An arginine on a loop of the DUF2505 domain-containing protein from Corynebacterium stood out in our target site, because it paired with both an aspartate and a glutamate of the starting design, a helical minibinder of 66 residues.

Here was the target: MAKKAKFTLQSDLSVEQLHAVLSSERYLISKDEMEDSHKADIVDSHYDVREDGVVASKVRMRSRPDAGVERNQGSEEAEQQTPRPMEIEQTTHVAPCGSDKKGTGFRVSTITSLPGNIGSIFTEMDATPDAAADGDPARPGSDVHVEVKVEVKIPIVGGKLAKQLLGNSEETVSKGLRRAARLAE

And here was the starting binder: PSYEERVDFVKEVAEFFYYLGIFSYDDLQEFYRIFDGVINEKTSLARMVRILLDFLELVQKRRAQQ

Co-folded model of the target and the binder:
């Protein structure tokens, strides 16, 4: 079962600045400026600039199961289970700047593999010059048009699970754009 | 999938919700207790997922009341 969402976010970075950050090693294969960096470690990564100018990356992250847990709060339970480490894999392709139809923007395609073969999250971002700024040279910025698709491979109840996962997608992408702004500083 | 595989799958989804911040650590521990107390070898995967989703709904209701 697949569910989709579409939304538009704003970035203060120009299309060229945003492309430079979103295609960088710091953004794609490091935890630099990541809000939740303490919750997971990068255990494998790959970064490649292809001959056609597409930047490709793959990151495998492993969670830290007890990050943020207060050890003194176990008084009420007779039986606790330690959450298992989980691995999430993210594959990203960043098209060359100016490679969209109008020659002014670019596309980023991301696939996130959910643990346990639950399914996948597909994110497409199309960055274009900020339409509201419309030629204001003092206000460079970008519109980021996002489409998210969540696929869950569970019959009958998979749609409800996909809907729950999809409900966090705008905030997740928004966090990534805020991180990109921090990296550009 | 075997009983063990079905249990592991659903617990991994619950643990993923913890990783995402959808579940607190206490929410996850409460889920483990409820889940382990209800399932058996005859419980289908669909039923196990339903238990998780019903618990998620409870957690979301609690947060909405704060």
């Amino acid at each position: 079962m697949a569910k989709k969402a579409k939304f538009t976010l704003q970035s203060d970075l120009s299309v060229e600045q945003l492309h430079a950050v979103l295609s960088s090693e710091r953004y794609l294969i490091s935890k630099d400026e990541m809000e939740d960096s303490h919750k997971a470690d990068i255990v494998d990564s790959h970064y490649d600039v292809r001959e056609d100018g597409v930047v490709a990356s793959k990151v495998r992250m492993r969670s830290r199961p007890d990050a943020g847990v207060e050890r003194n709060q176990g008084s009420e339970e007779a039986e606790q289970q330690t959450p298992r480490p989980m691995e999430i894999e993210q594959t990203t392709h960043v098209a060359p700047c100016g490679s969209d139809k109008k020659g002014t923007g670019f596309r980023v395609s991301t696939i996130t593999s959910l643990p346990g073969n639950i399914g996948s999250i597909f994110t497409e971002m199309d960055a274009t010059p900020d339409a509201a700024a419309d030629g204001d040279p003092a206000r460079p910025g970008s519109d980021v048009h996002v489409e998210v698709k969540v696929e869950v491979k569970i019959p009958i109840v998979g749609g409800k699970l996909a809907k729950q996962l999809l409900g966090n997608s705008e905030e997740t992408v928004s966090k990534g754009l805020r991180r990109a702004a921090r990296l550009a500083e | 999938p075997s009983y063990e595989e079905r249990v592991d799958f659903v617990k991994e989804v619950a643990e993923f919700f913890y990783y995402l911040g959808i579940f607190s650590y206490d929410d996850l521990q409460e889920f483990y207790r409820i889940f382990d107390g209800v399932i058996n070898e005859k419980t289908s995967l669909a039923r196990m997922v339903r238990i998780l989703l019903d618990f998620l709904e409870l957690v979301q209701k609690r947060r909405a009341q704060q």

That arginine, R84, faced the binder's first helix. The second helix lay against target Q80 and Q81, and the third met the stretch from I154 to Q164. Every outcome here is a prediction, drawn from computer models of the two proteins together rather than from measurements. Each mutant was compared with the best design up to then, which I'll call the parent.

## I22L

We began in a binder loop, swapping I22, which had no steady target contact, for leucine. The mutant scored level with the parent and was set aside. Leucine found no lasting partner either, which probably explains the tie.

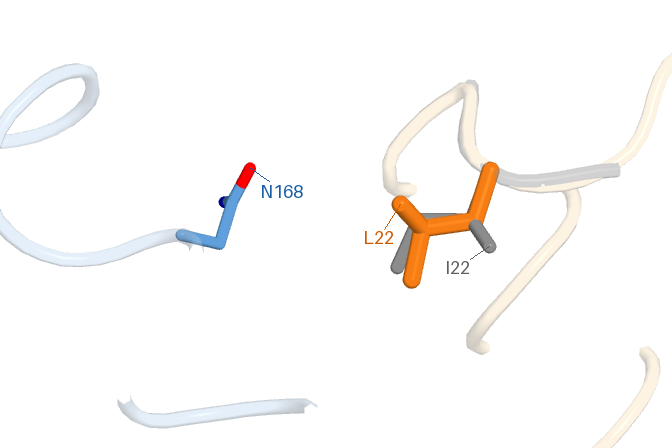
I22L is shown near target N168, with the old side chain gray, the new one orange and target residues blue. These views use one predicted model apiece and draw its polar contacts as dashes; the text goes by what most predictions agree on, which may be fewer bonds.

## A46R

On the binder's third helix, A46 only grazed target V157. Swapping it for arginine left predicted binding about the same, and the parent stayed. The longer side chain reached target I156, apparently to little benefit.

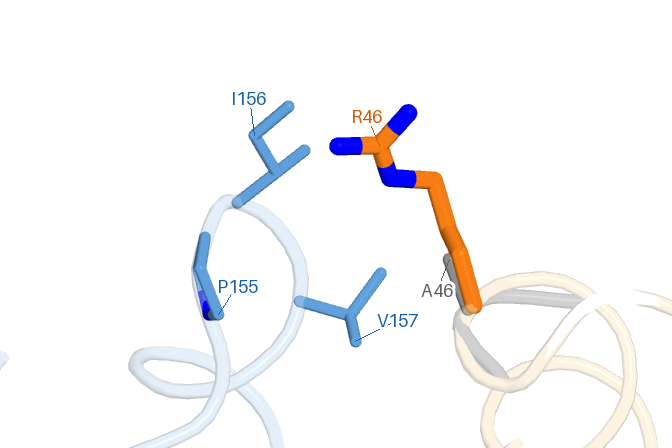
A46R is shown beside target P155, I156 and V157.

## E12M

Next, methionine replaced a first-helix glutamate that brushed target R84, M86 and G116. This swap was predicted to boost binding, and the mutant became the parent. M12 settled against target M86, G116 and I118, although some neighboring contacts were lost. A flexible, greasy chain probably suited this largely nonpolar patch better than a carboxylate.

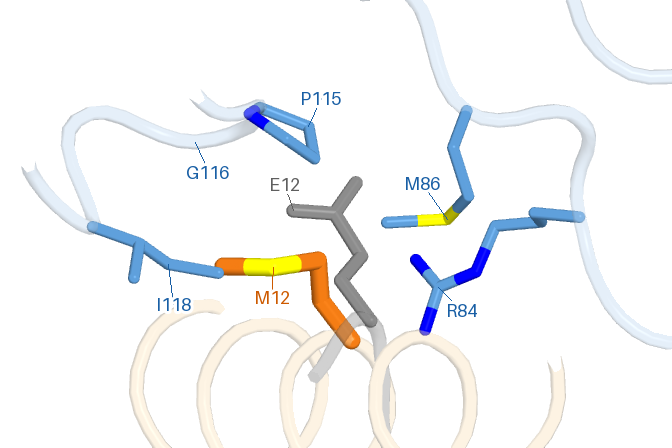
E12M is shown among target R84, M86, G116 and I118.

## Y19E

Farther along that helix, Y19 lay against target S63, P83 and M86 and hydrogen-bonded to the R84 backbone. With glutamate there, the mutant was expected to be a weaker binder and was dropped. Of those partners, E19 kept only S63. Bringing a negative charge near nonpolar groups and backbone carbonyls may have been costly.

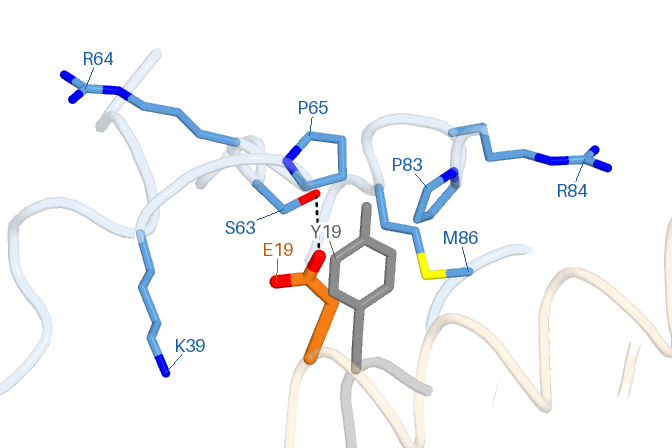
Y19E is shown with target S63, P83, R84 and M86.

## Y19S

What about swapping the same tyrosine, with the same partners, for serine? This mutant scored about even with the parent, which we kept. S19 touched only target M86, while binder F9 and M12 picked up contacts. So glutamate's penalty more likely came from its charge than from the missing ring.

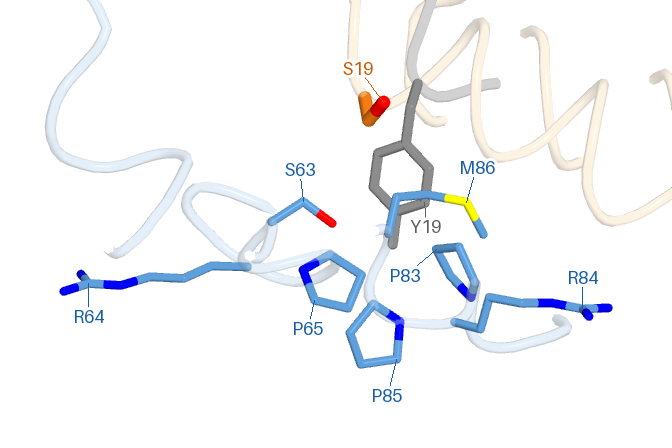
Y19S is shown with target S63, P83, R84 and M86.

## V49L

Back on the third helix, leucine replaced a valine that rested on target V157. The mutant scored far above the parent and took its place. L49 lay across target I154, P155 and I156, while binder V13 gained target I154 and binder E15 bonded to the R84 backbone. The extra reach probably seated the binder better on this hydrophobic loop.

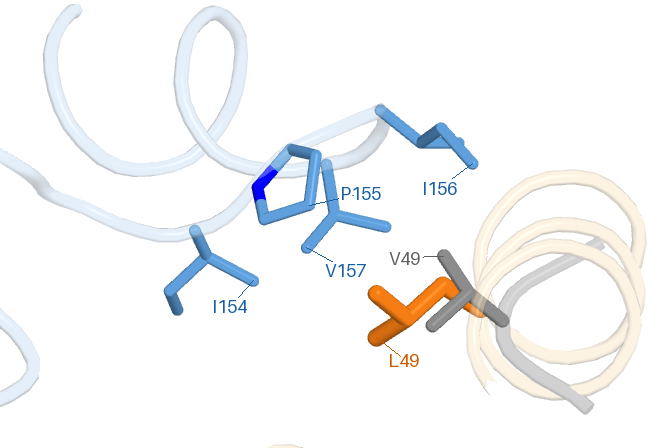
V49L is shown against target I154, P155, I156 and V157.

## F16A

In the first helix, F16 touched target M86, L114, P115, I118 and L161. Cutting it down to alanine was predicted to boost binding, and the swap was carried forward. A16 kept only P115, but binder D8 gained a salt bridge to target R84, and binder M12 and Y19 reached G116 and P115, respectively. Perhaps the ring, for all its contacts, had kept its neighbors from settling.

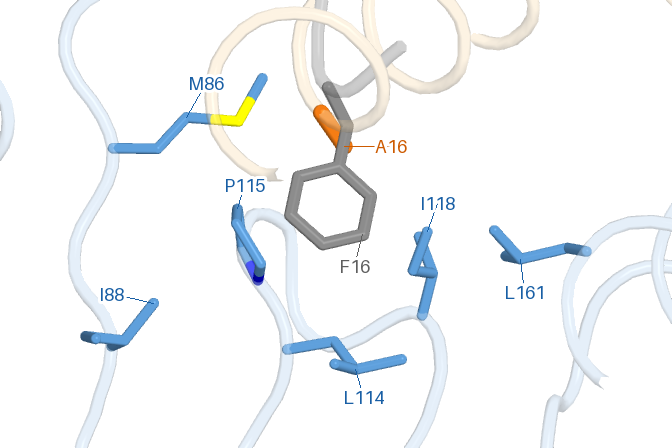
F16A is shown among target M86, L114, P115, I118 and L161.

## K11H

Binder K11, also in the first helix, hydrogen-bonded to target Q81. Histidine in its place made no real difference to predicted binding, so the parent stood. H11 merely skimmed target Q81 and R84, suggesting that the lysine's bond was worth little.

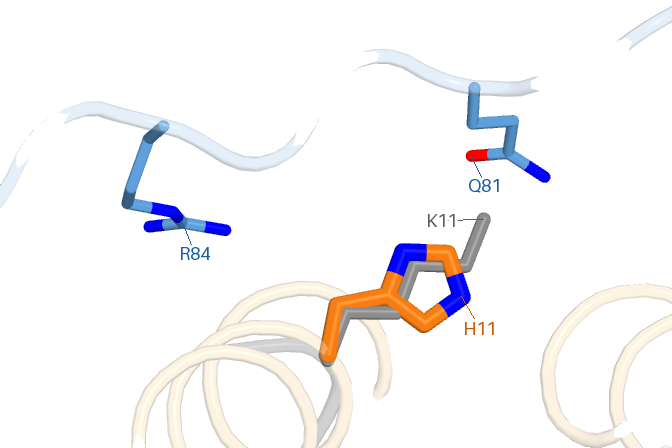
K11H is shown near target Q81 and R84.

## E15Y, A16Y and R50P

These swaps came together. Binder E15 had touched target P83 and held R84 through a salt bridge and a backbone hydrogen bond, A16 had rested on P115, and R50 had grazed I156. The mutant scored below the parent and was discarded.

The binder shifted, with Y15 bonding to the backbones of target K39 and R64, Y16 spreading over the patch around M86 and L114, and P50 meeting V157. The lost salt bridge, renewed bulk at 16 or a proline within the third helix could each have hurt; we can't separate them.

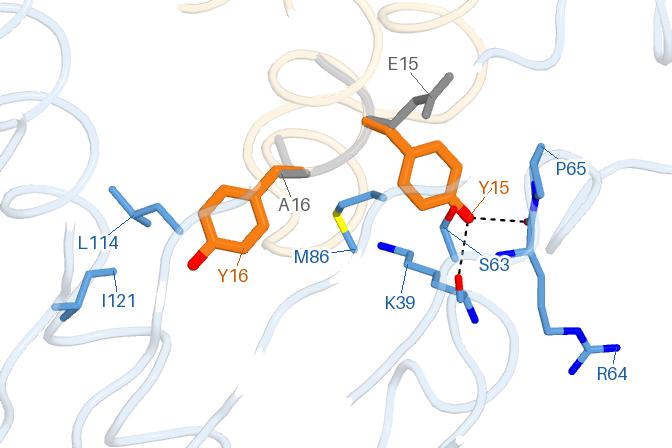
E15Y and A16Y are shown near target K39, R64, M86 and L114, with the old binder laid onto the new pose.

## Y19H

By now binder Y19 touched target S63, P65, R84, M86 and P115. A histidine mutant scored alongside the parent and wasn't adopted. H19 preserved the hydrogen bond to the R84 backbone and added one to S63, so the smaller ring seemed a fair substitute.

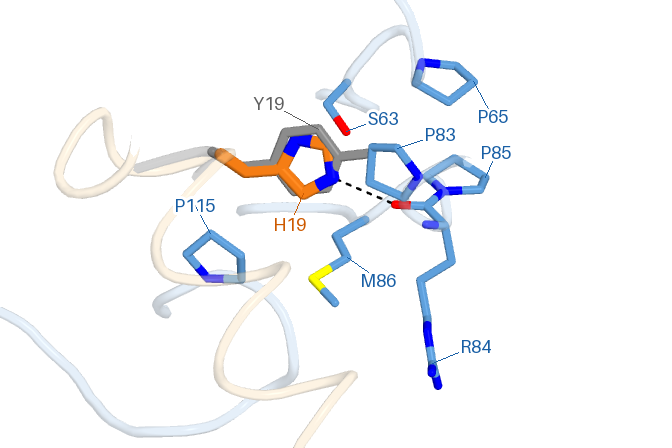
Y19H is shown with target S63, R84, M86 and P115.

## L53S

On the third helix, serine replaced a leucine that leaned on target I156, V157 and K160. Predicted binding held steady, and we kept the parent. S53 still touched V157 and hydrogen-bonded to K160, possibly offsetting the lost packing.

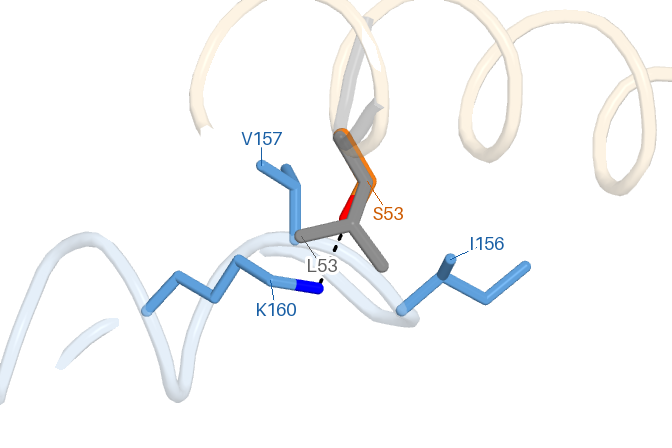
L53S is shown beside target I156, V157 and K160.

## V13K

In the first helix, V13 sat against target I154. Swapping it for lysine was predicted to diminish binding, so valine stayed. K13 touched target I118 and I154 and bonded to the G116 backbone, but binder D8, F9 and M12 all gave up contacts. A long, charged chain probably disturbed this hydrophobic cluster.

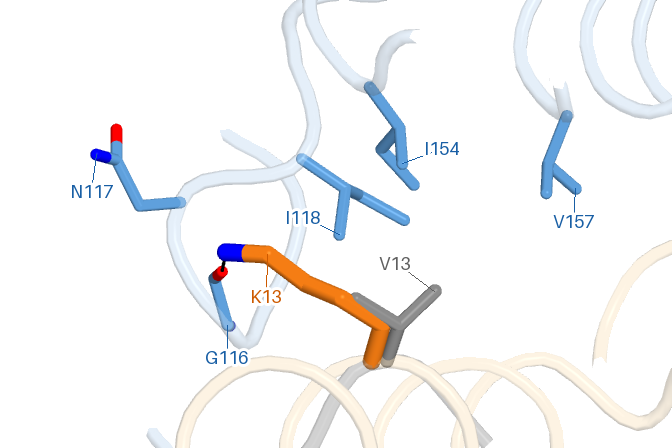
V13K is shown among target G116, I118 and I154.

## Y25W

Over on the second helix, Y25 touched target V69 and hydrogen-bonded to Q80. The tryptophan mutant scored much like the parent and went no further. W25 kept a bond to Q80 and traded V69 for target D66, A67 and P83, apparently an even exchange.

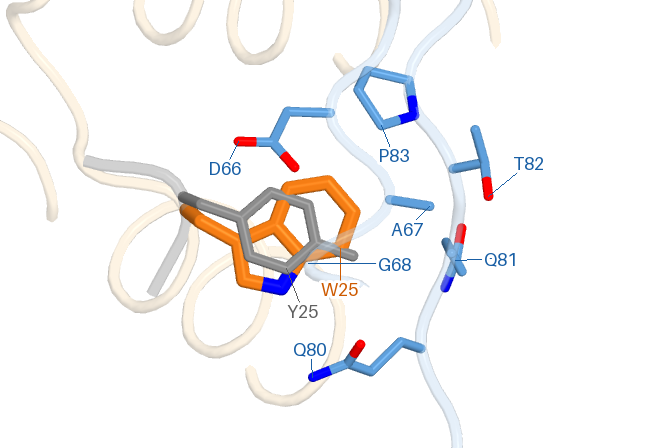
Y25W is shown with target D66, A67, Q80 and P83.

## F17I, V38N and Q60L

Here each binder helix took a swap. F17 had touched target V157 and L161, V38 had no steady partner, and Q60 had lain against target K160 and Q164, hydrogen-bonding to the latter. Expected to be a stronger binder, this mutant became the parent.

I17 kept L161, N38 stayed clear of the target, and L60 kept both partners without the hydrogen bond. Binder A16, I22 and L49 gained target I118, L165 and V157, respectively. Closer nonpolar packing may explain the gain, but no single swap can claim it.

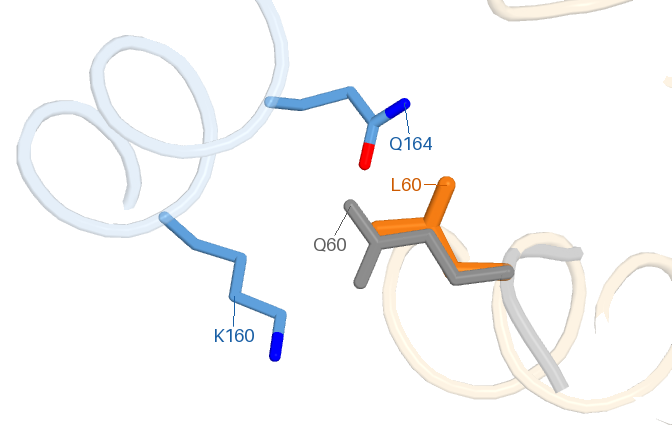
Q60L is shown beside target K160 and Q164.

## M12K

We returned to binder M12, which now touched target R84, M86, G116 and I118. With lysine there, the mutant roughly tied with the parent, and methionine remained. K12 lay along R84 and M86 and bonded to the G116 backbone. The earlier gain may therefore have come from having a long side chain without a negative charge.

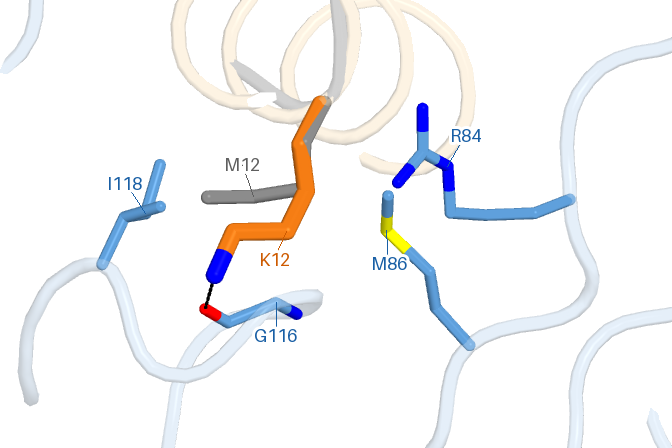
M12K is shown among target R84, M86, G116 and I118.

## L20Y

Near the end of the first helix, tyrosine replaced a leucine touching target P115 and L165. The mutant scored below the parent and was left behind. Y20 met target L114 and L165, while binder E15 lost its bond to the R84 backbone and binder A16 lost I118. The larger ring probably nudged the helix out of its seat.

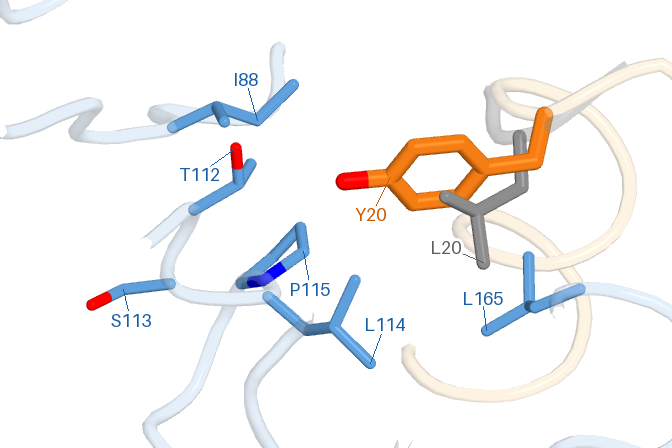
L20Y is shown with target L114, P115 and L165.

## F9Y, Y18H and Y19M

These swaps all fell in the first helix. F9 had touched target I154, Y18 had touched P83, and Y19 had spanned the surface around S63, R84, M86 and P115. Together they left predicted binding about where it was, and none was kept. Y9 only brushed I154 and P155, H18 held P83, and M19 reached target E87 and I88 while losing the R84 backbone bond. Gains and losses may have canceled.

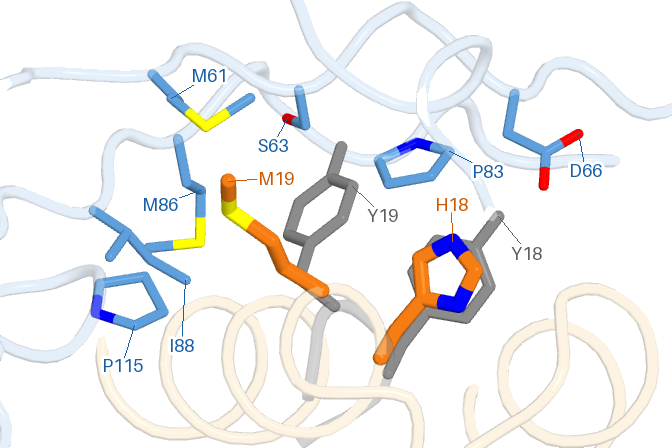
Y19M and Y18H are shown with target S63, P83, M86, I88 and P115.

## L53R

Binder L53 still rested on target I156, V157 and K160 when it was swapped for arginine. The mutant scored on a par with the parent, so leucine stayed. R53 lost K160 but kept I156 and V157, presumably through its hydrocarbon stem. Together with serine, this suggested a tolerant position.

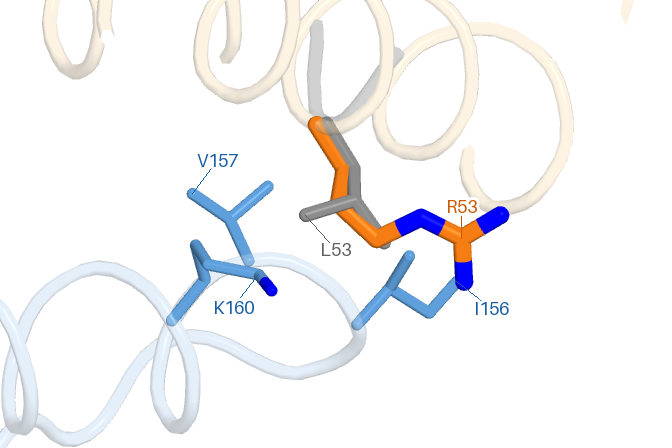
L53R is shown beside target I156, V157 and K160.

## What the predictions favored

The best design carried E12M, F16A, F17I, V38N, V49L and Q60L. It scored far above the start, and its interface was modeled with confidence.

Here was its sequence: PSYEERVDFVKMVAEAIYYLGIFSYDDLQEFYRIFDGNINEKTSLARMLRILLDFLELVLKRRAQQ

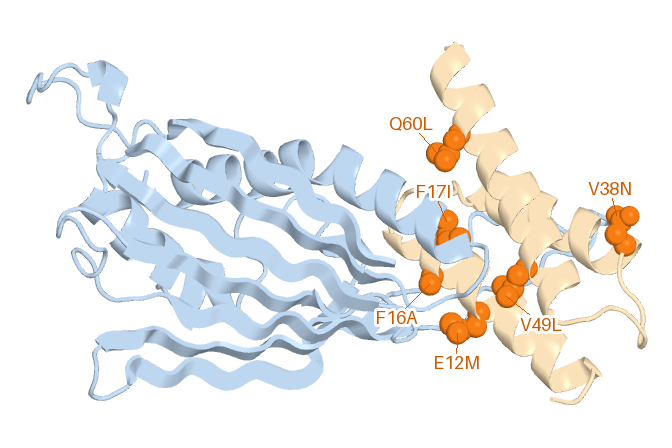
The whole final complex is shown with the target pale blue, the binder pale orange and side chains that differ from the start as orange spheres.

So what did this target want? The predictions most strongly favored leucine at binder position 49, against the target's P155 to V157 stretch. In the first helix, they favored methionine or lysine at 12 and a small residue at 16, with valine at 13 and leucine at 20. Isoleucine at 17, asparagine at 38 and leucine at 60 were supported only as a group. Binder D8 and E15 held target R84 in the final model, though neither was tested alone.

Binder positions 11, 19, 25 and 53 allowed some variety. What the predictions argued against was glutamate at 12 or 19, lysine at 13, and large rings at 16 or 20. Along that first helix, they seemed to favor side chains that left their neighbors room to fit.